# Side-chain variants of a nanobody against a DUF2019 protein

The target is a bacterial DUF2019 domain-containing protein.

Target sequence: MTLEDLVEQFAQNVVAQNEAIFRGDAKTGNKHARKYGAAVDRLFAHGNAGRDALTVLLKHERMDVRVMAAAHLLRYRTVEAKAVLEEAAKGQGLVPFGAQQALKRWEEGTWALDPG

Starting nanobody, numbered sequentially along the chain: QVQLVESGGGLVQPGGSLRLSCAASGFTSEIINRIYMGWFRQAPGQGLEAVAAIGPDGGSSYYADSVKGRFTISRDNSKNTLYLQMNSLRAEDTAVYYCAARPLVTAAGERFESYWGQGTLVTVSS

Here is the predicted structure of the unmutated complex.
Amino acid sequence: MTLEDLVEQFAQNVVAQNEAIFRGDAKTGNKHARKYGAAVDRLFAHGNAGRDALTVLLKHERMDVRVMAAAHLLRYRTVEAKAVLEEAAKGQGLVPFGAQQALKRWEEGTWALDPG
Amino acid sequence: QVQLVESGGGLVQPGGSLRLSCAASGFTSEIINRIYMGWFRQAPGQGLEAVAAIGPDGGSSYYADSVKGRFTISRDNSKNTLYLQMNSLRAEDTAVYYCAARPLVTAAGERFESYWGQGTLVTVSS
């Protein structure tokens, strides 16, 4: 599976989780969350090559994908990821709310999606 | 294991009020202080709608436009309980209300799984 395949798997599963949540199917949503978590773990096992590959999603057309990619890149591509989260945080809804909370946690020093 | 249990639903007339509660258990104290909690609802024949969400410290909240000014979300971390005060209820508020807990996008050490309760029915009818 190429780095590009893993990036697409990450994006598709972020979207699928949100679609499952909106139809009330939390179990299916959690399966998709585990899949995009596994995809990003495999990407980051390639070191900076995997992190660079994920950066294409910072410009994805969907805000939910942009925010999720930015959250995973925040420790490694801080300036660019923060800019994505700050722009998303201006909106209304749960995805903007999540972006606001991510920024708050990062500034407070309590954030860690990748605790390594 | 994580468990969320909703209560406080029932039948109420338009213009009335209800207070929903959600008791959370099975979270460690370290995790509970790093998750957001929220209320979602599903009306008959409709998709799930996010109603309100509140951050782990109770200092930030989100409300759907349809409920702003009428509903208030709060949490009591000493009791591990989430609340939804619903005032000025309307027929369109009729739904099953679900409590949910979800790691923040960047919560330390957490995966992105959600936890949900079984739901409590609110019926607003004359």

All structures and effects on binding are computed with a model rather than measured.

## Loop contacts with the target helices

Trial 1 makes two swaps in the nanobody, G to S at position 55 and T to E at position 106. G55 grazes target F97 and Q101, and T106 grazes target A112 and L113. Predicted affinity is higher, and both swaps are carried forward. S55 only brushes target Q101, and E106 target W111 and L113, so the contacts do not explain the gain.

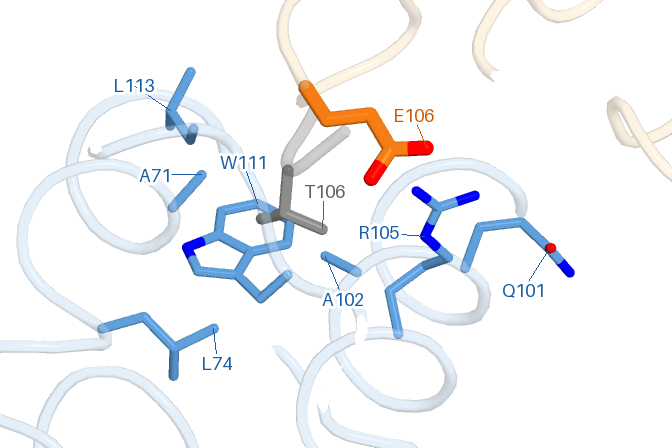
T to E at position 106, with the old side chain gray, the new one orange and target residues, including R105, W111 and L113, blue. Dashes in these pictures mark polar contacts in a single prediction; the description keeps to bonds found in a majority of the models.

Trial 2 combines S to V at position 60 with R to Y at position 111. S60 rests on target F97 and hydrogen-bonds to target Q101 and K104, while R111 forms a salt bridge with target D41. The variant is far inferior by the score. It has no reliable pose, possibly because valine lacks the hydroxyl and tyrosine the positive charge.

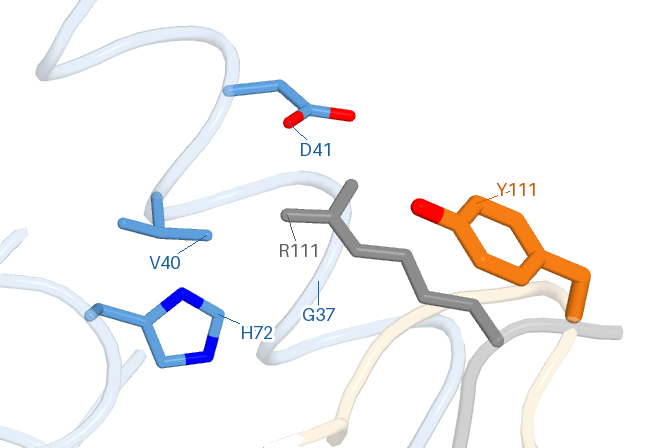
R to Y at position 111, with target G37, D41 and H72.

Trial 3 swaps S to T at position 61, which skims target F97, and A to S at position 107, which has no stable partner. Predicted affinity is essentially unchanged, and neither swap is kept. The pose shifts and binder R102 hydrogen-bonds to target Q17, but both new residues remain peripheral.

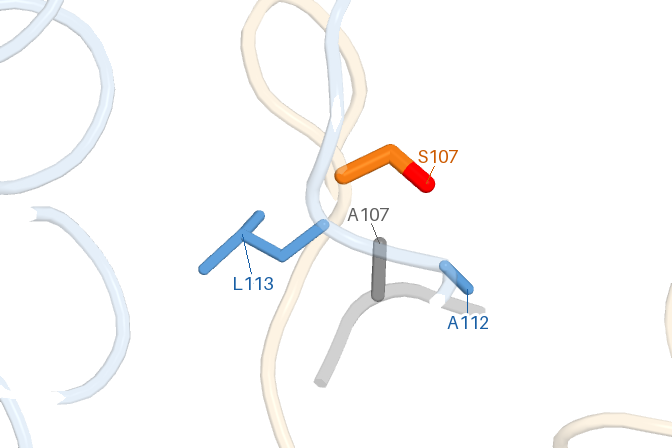
A to S at position 107, with target A112 and L113.

Trial 4 introduces Y to Q at position 62 and F to Q at position 112. Y62 covers target G93, L94 and F97. F112 lies against target A33, Y36, G37 and H72, its backbone bonded to target Q17. Predicted affinity is much lower. No dependable pose emerges, suggesting that glutamine cannot replace one or both aromatic rings.

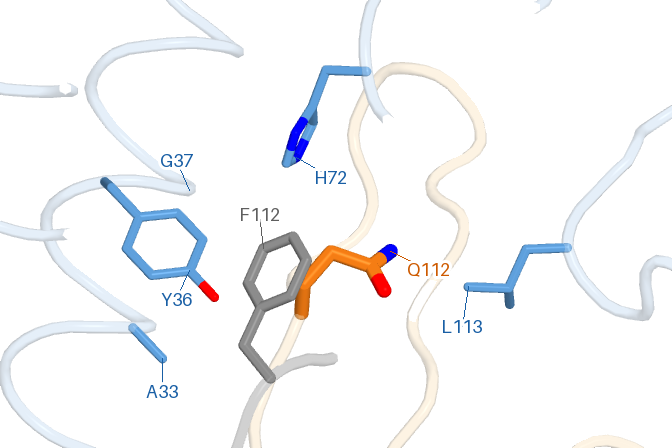
F to Q at position 112, with target A33, Y36, G37 and H72.

## The surface around target F97 and Q101

Trial 5 pairs Y to D at position 36 with S to Y at position 60. Both original residues contact target F97 and hydrogen-bond to target Q101. The modelled interface deteriorates sharply. D36 gains a salt bridge to target R105 and Y60 meets target K104, but both bonds to Q101 disappear. The pose shifts and framework contacts break, losses that probably outweigh the new charge pair.

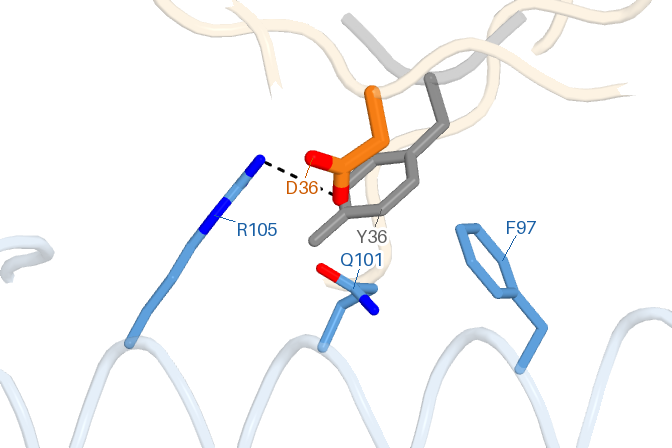
Y to D at position 36, with target F97, Q101 and R105.

Trial 6 again swaps S to Y at position 60, beside target F97, Q101 and K104, now with R to D at position 34, which grazes target R105 and A112. By the score, this is far inferior to the best design so far. The binder cannot be placed reliably. Tyrosine may be too bulky here, although the charge reversal could also contribute.

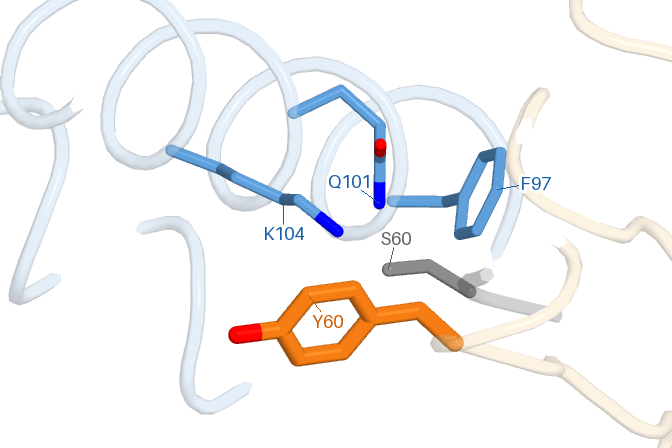
S to Y at position 60, with target F97, Q101 and K104.

In trial 7, the swaps are S to R at position 61, at the edge of target F97, and Y to N at position 62, over target G93, L94 and F97. Predicted affinity is far lower, and the pose is uncertain. Small, polar asparagine plausibly fails to cover this nonpolar patch, though the arginine's effect is not isolated.

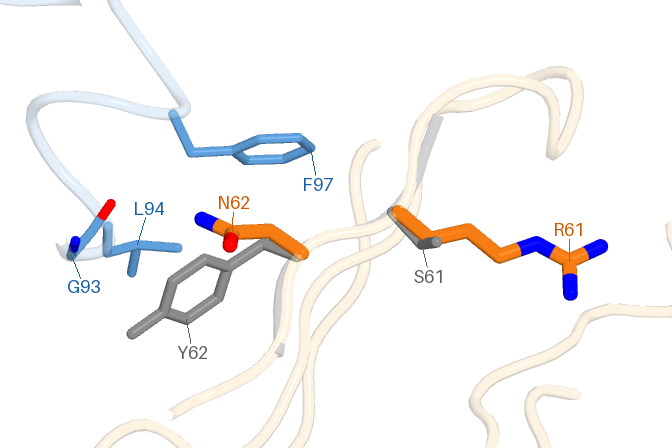
Y to N at position 62 and S to R at position 61, with target G93, L94 and F97.

Trial 8 tests Y to K at position 36, against target F97 and Q101, and V to P at position 105, against target W111. The modelled interface deteriorates. K36 retains target F97 but loses Q101, P105 meets target M68 and A71, and binder L48 releases target F22 and G24. The missing tyrosine or a stiffer loop may be responsible.

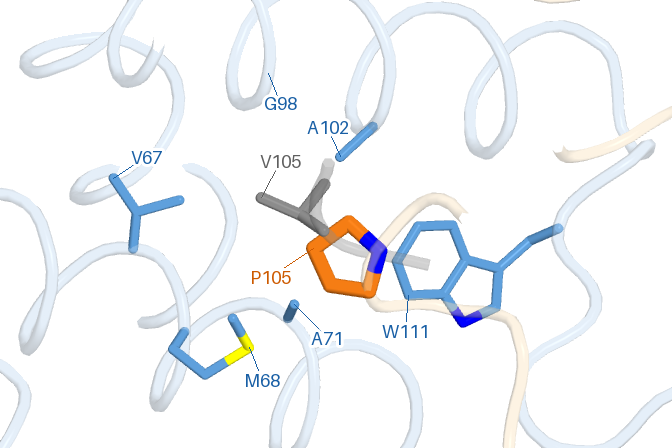
V to P at position 105, with target M68, A71 and W111.

## CDR3 and the patch around target L94

Trial 9 swaps R to L at position 102, which rests on target I21, and E to T at position 106, which skims target W111 and L113. The variant is superior by the score and becomes the best design so far. L102 only brushes target L94, and the restored T106 has no stable partner. Binder F40 gains target F22 and the binder's Y63 backbone bonds to target Q92, while binder L48 loses contacts, so the benefit may be indirect.

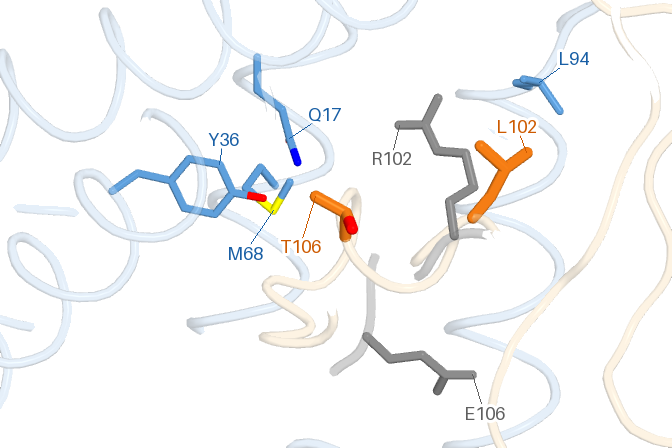
R to L at position 102 and E to T at position 106, with target Q17, Y36, M68 and L94.

Trial 10 combines P to S at position 56, lightly touching target R105, with E to Y at position 110, lightly touching target Y36, A112 and L113. Predicted affinity is much lower. Neither new residue makes a lasting contact. Despite a salt bridge from binder D57 to target K104, hydrogen bonds to target Q101 and Q92 vanish, suggesting that the old residues help position the loops.

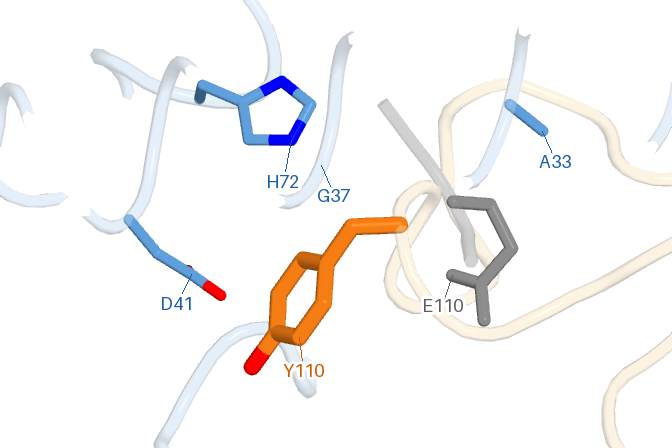
E to Y at position 110, with target G37, D41 and H72.

Trial 11 introduces A to L at position 53, against target F97, and V to M at position 105, grazing target W111 and L113. The result is comparable by the score and is not kept. L53 adds target L94 and M105 reaches target M68, but binder F40, A50 and Y62 lose L94, so packing appears merely redistributed.

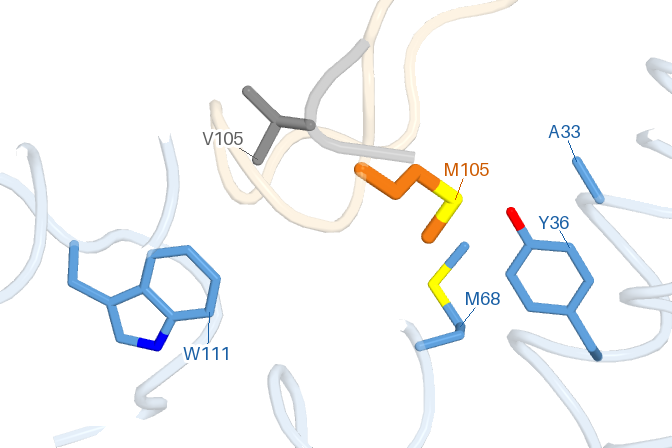
V to M at position 105, with target Y36, M68 and W111.

Trial 12 pairs Y to Q at position 62, over target G93, L94 and F97, with A to M at position 108, skimming target W111 and L113. The modelled interface deteriorates markedly. Q62 hydrogen-bonds to target Q92 but leaves L94, and M108 only grazes target A112. The new bond seems a poor substitute for the ring, although methionine may share the cost.

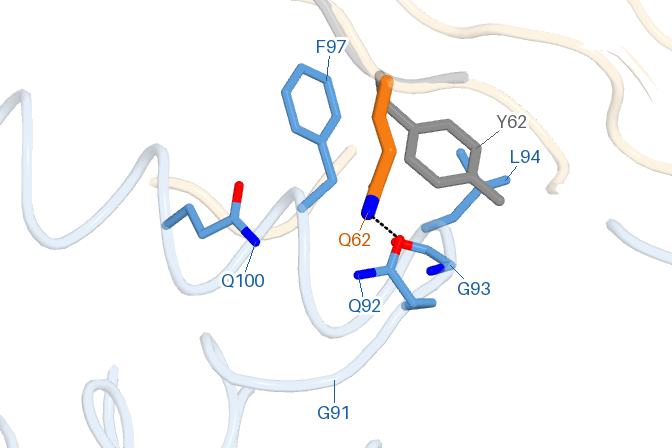
Y to Q at position 62, with target Q92, G93, L94 and F97.

Trial 13 swaps T to I at position 106, which lacks a steady partner, and A to T at position 108, near target W111 and L113. Predicted affinity is about the same, so neither is retained. T108 stays peripheral, while I106 nestles among target V67, M68, A71 and G98. Why this added packing brings no gain is unclear.

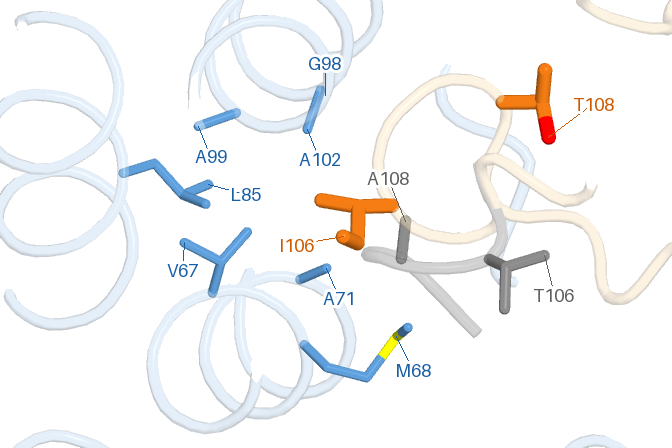
T to I at position 106 and A to T at position 108, with target V67, M68, A71 and G98.

Trial 14 tests S to I at position 61, bordering target F97, and Y to F at position 62, covering target G93, L94 and F97. The modelled interface holds roughly level, and the best design so far stands. F62 covers the same patch, implying that the ring matters more than its hydroxyl.

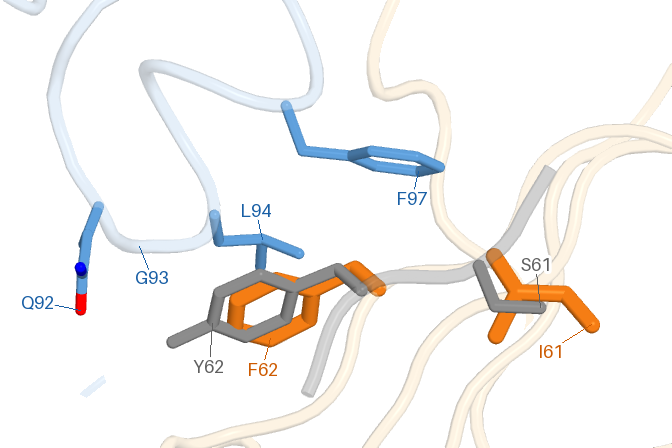
Y to F at position 62 and S to I at position 61, with target G93, L94 and F97.

## Target H72, W111 and the flanking contacts

Trial 15 combines S to T at position 61, brushing target F97, with A to P at position 108, brushing target W111 and L113. The modelled interface improves, and both swaps are carried forward. T61 remains marginal, whereas P108 sits against target H72 and W111. Binder A107 also meets target W111, binder E110 pairs with target R105, and binder R111 bonds to the backbone of target G37. Proline may both shape the loop and suit these aromatic neighbours, though it is never tested alone.

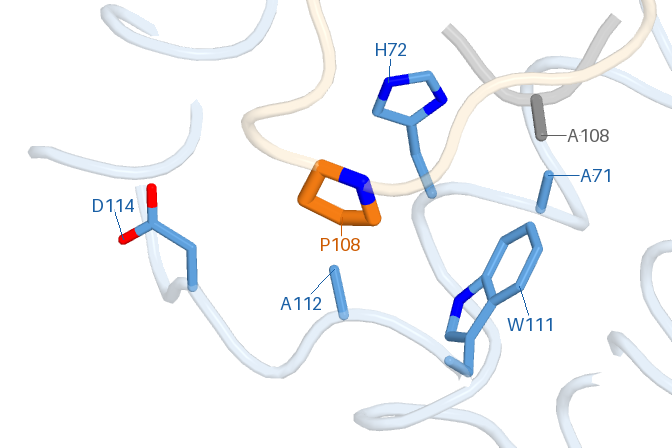
A to P at position 108, with target H72, W111 and A112.

Trial 16 introduces S to Q at position 55, grazing target Q101, and S to L at position 114, hydrogen-bonded to target N30 through backbone and side chain. Predicted affinity is far lower. Q55 bonds to target K104 and L114 contacts target I21 and A26. However, the side-chain bond to N30 is gone and binder S60 loses target F97 and Q101, suggesting that added bulk disturbs the fit.

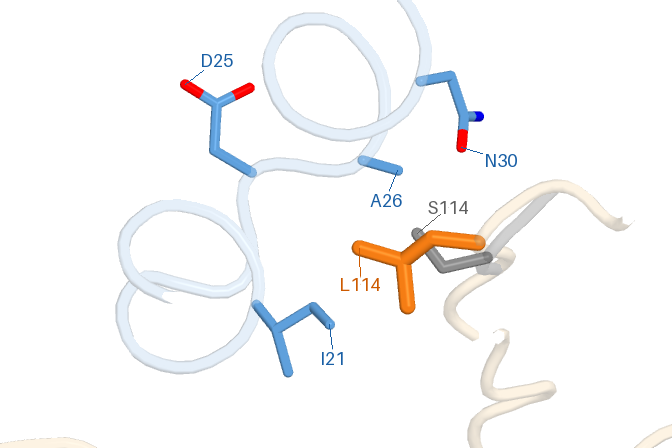
S to L at position 114, with target I21, A26 and N30.

Trial 17 swaps Y to F at position 36, against target F97 and Q101, and V to K at position 105, against target V67 and G98. This variant is greatly inferior by the score. F36 keeps its packing but cannot hydrogen-bond to target Q101, and K105 lies on target M68 and H72. The lost bond, a charge in largely nonpolar surroundings, or both could explain the decline.

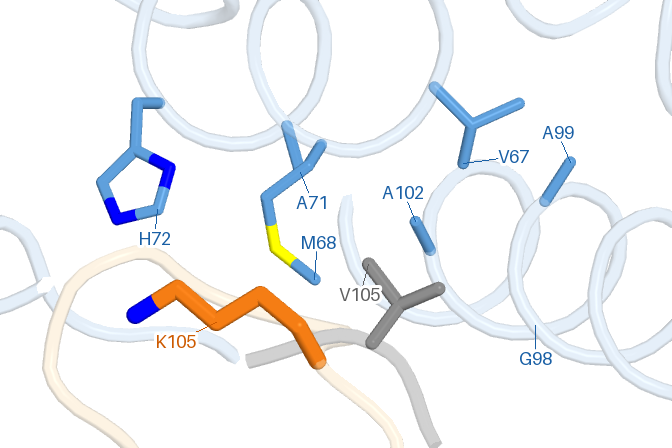
V to K at position 105, with target V67, M68, H72 and G98.

Trial 18 pairs S to T at position 60, contacting target F97 and Q101, with T to Y at position 106, loosely bordered by target Y36, M68, A71, H72 and W111. Predicted affinity is lower. Y106 settles against target Y36 and M68, while T60 keeps its bond to target Q101 but trades F97 for K104. Either larger residue may strain the fit.

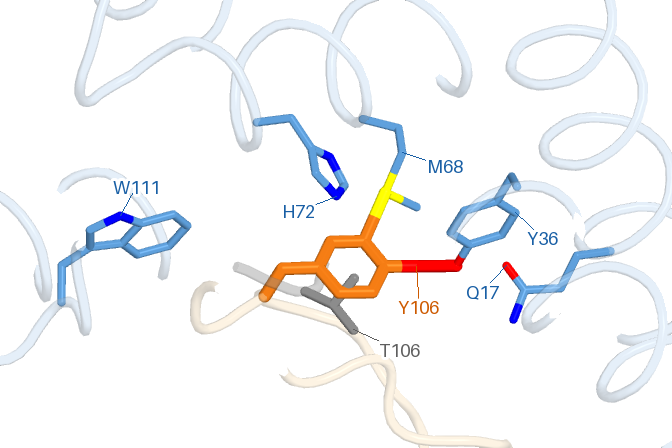
T to Y at position 106, with target Y36, M68 and H72.

## The interface as a whole

The best design overall comes from trial 15, with predicted affinity far higher than that of the start. It carries G to S at position 55, S to T at position 61, R to L at position 102 and A to P at position 108.

Final sequence: QVQLVESGGGLVQPGGSLRLSCAASGFTSEIINRIYMGWFRQAPGQGLEAVAAISPDGGSTYYADSVKGRFTISRDNSKNTLYLQMNSLRAEDTAVYYCAALPLVTAPGERFESYWGQGTLVTVSS

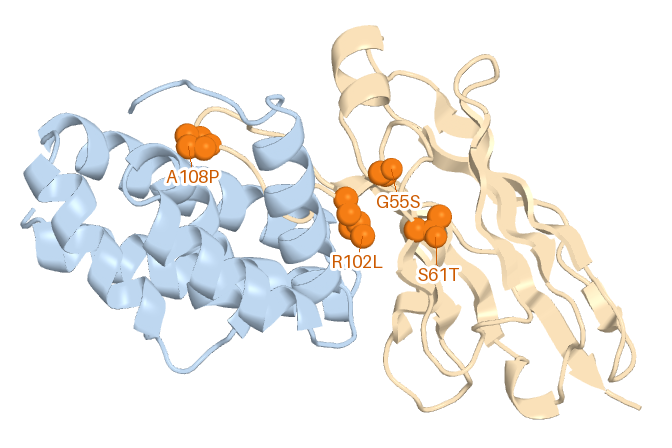
The final complex, with the target pale blue, the binder pale orange and side chains that differ from the start as orange spheres.

The predictions favor covering target G93, L94 and F97 with an aromatic ring at binder position 62, while tyrosine at 36 and serine at 60 flank F97 and hydrogen-bond to target Q101. In CDR3, they favor nonpolar residues at 102, 105 and 108: leucine on target I21, valine on target V67 and G98, and proline on target H72 and W111. Binder E110, R111 and E113 complement the charges of target R105, D41 and R34, respectively, and binder S114 hydrogen-bonds to target N30.

Because the swaps come in pairs, these preferences remain inferences. The predictions argue against polar, non-aromatic residues at binder position 62, bulk at 60 or 114, lysine at 105, and loss of the tyrosine at 36 or the charges at 110 and 111.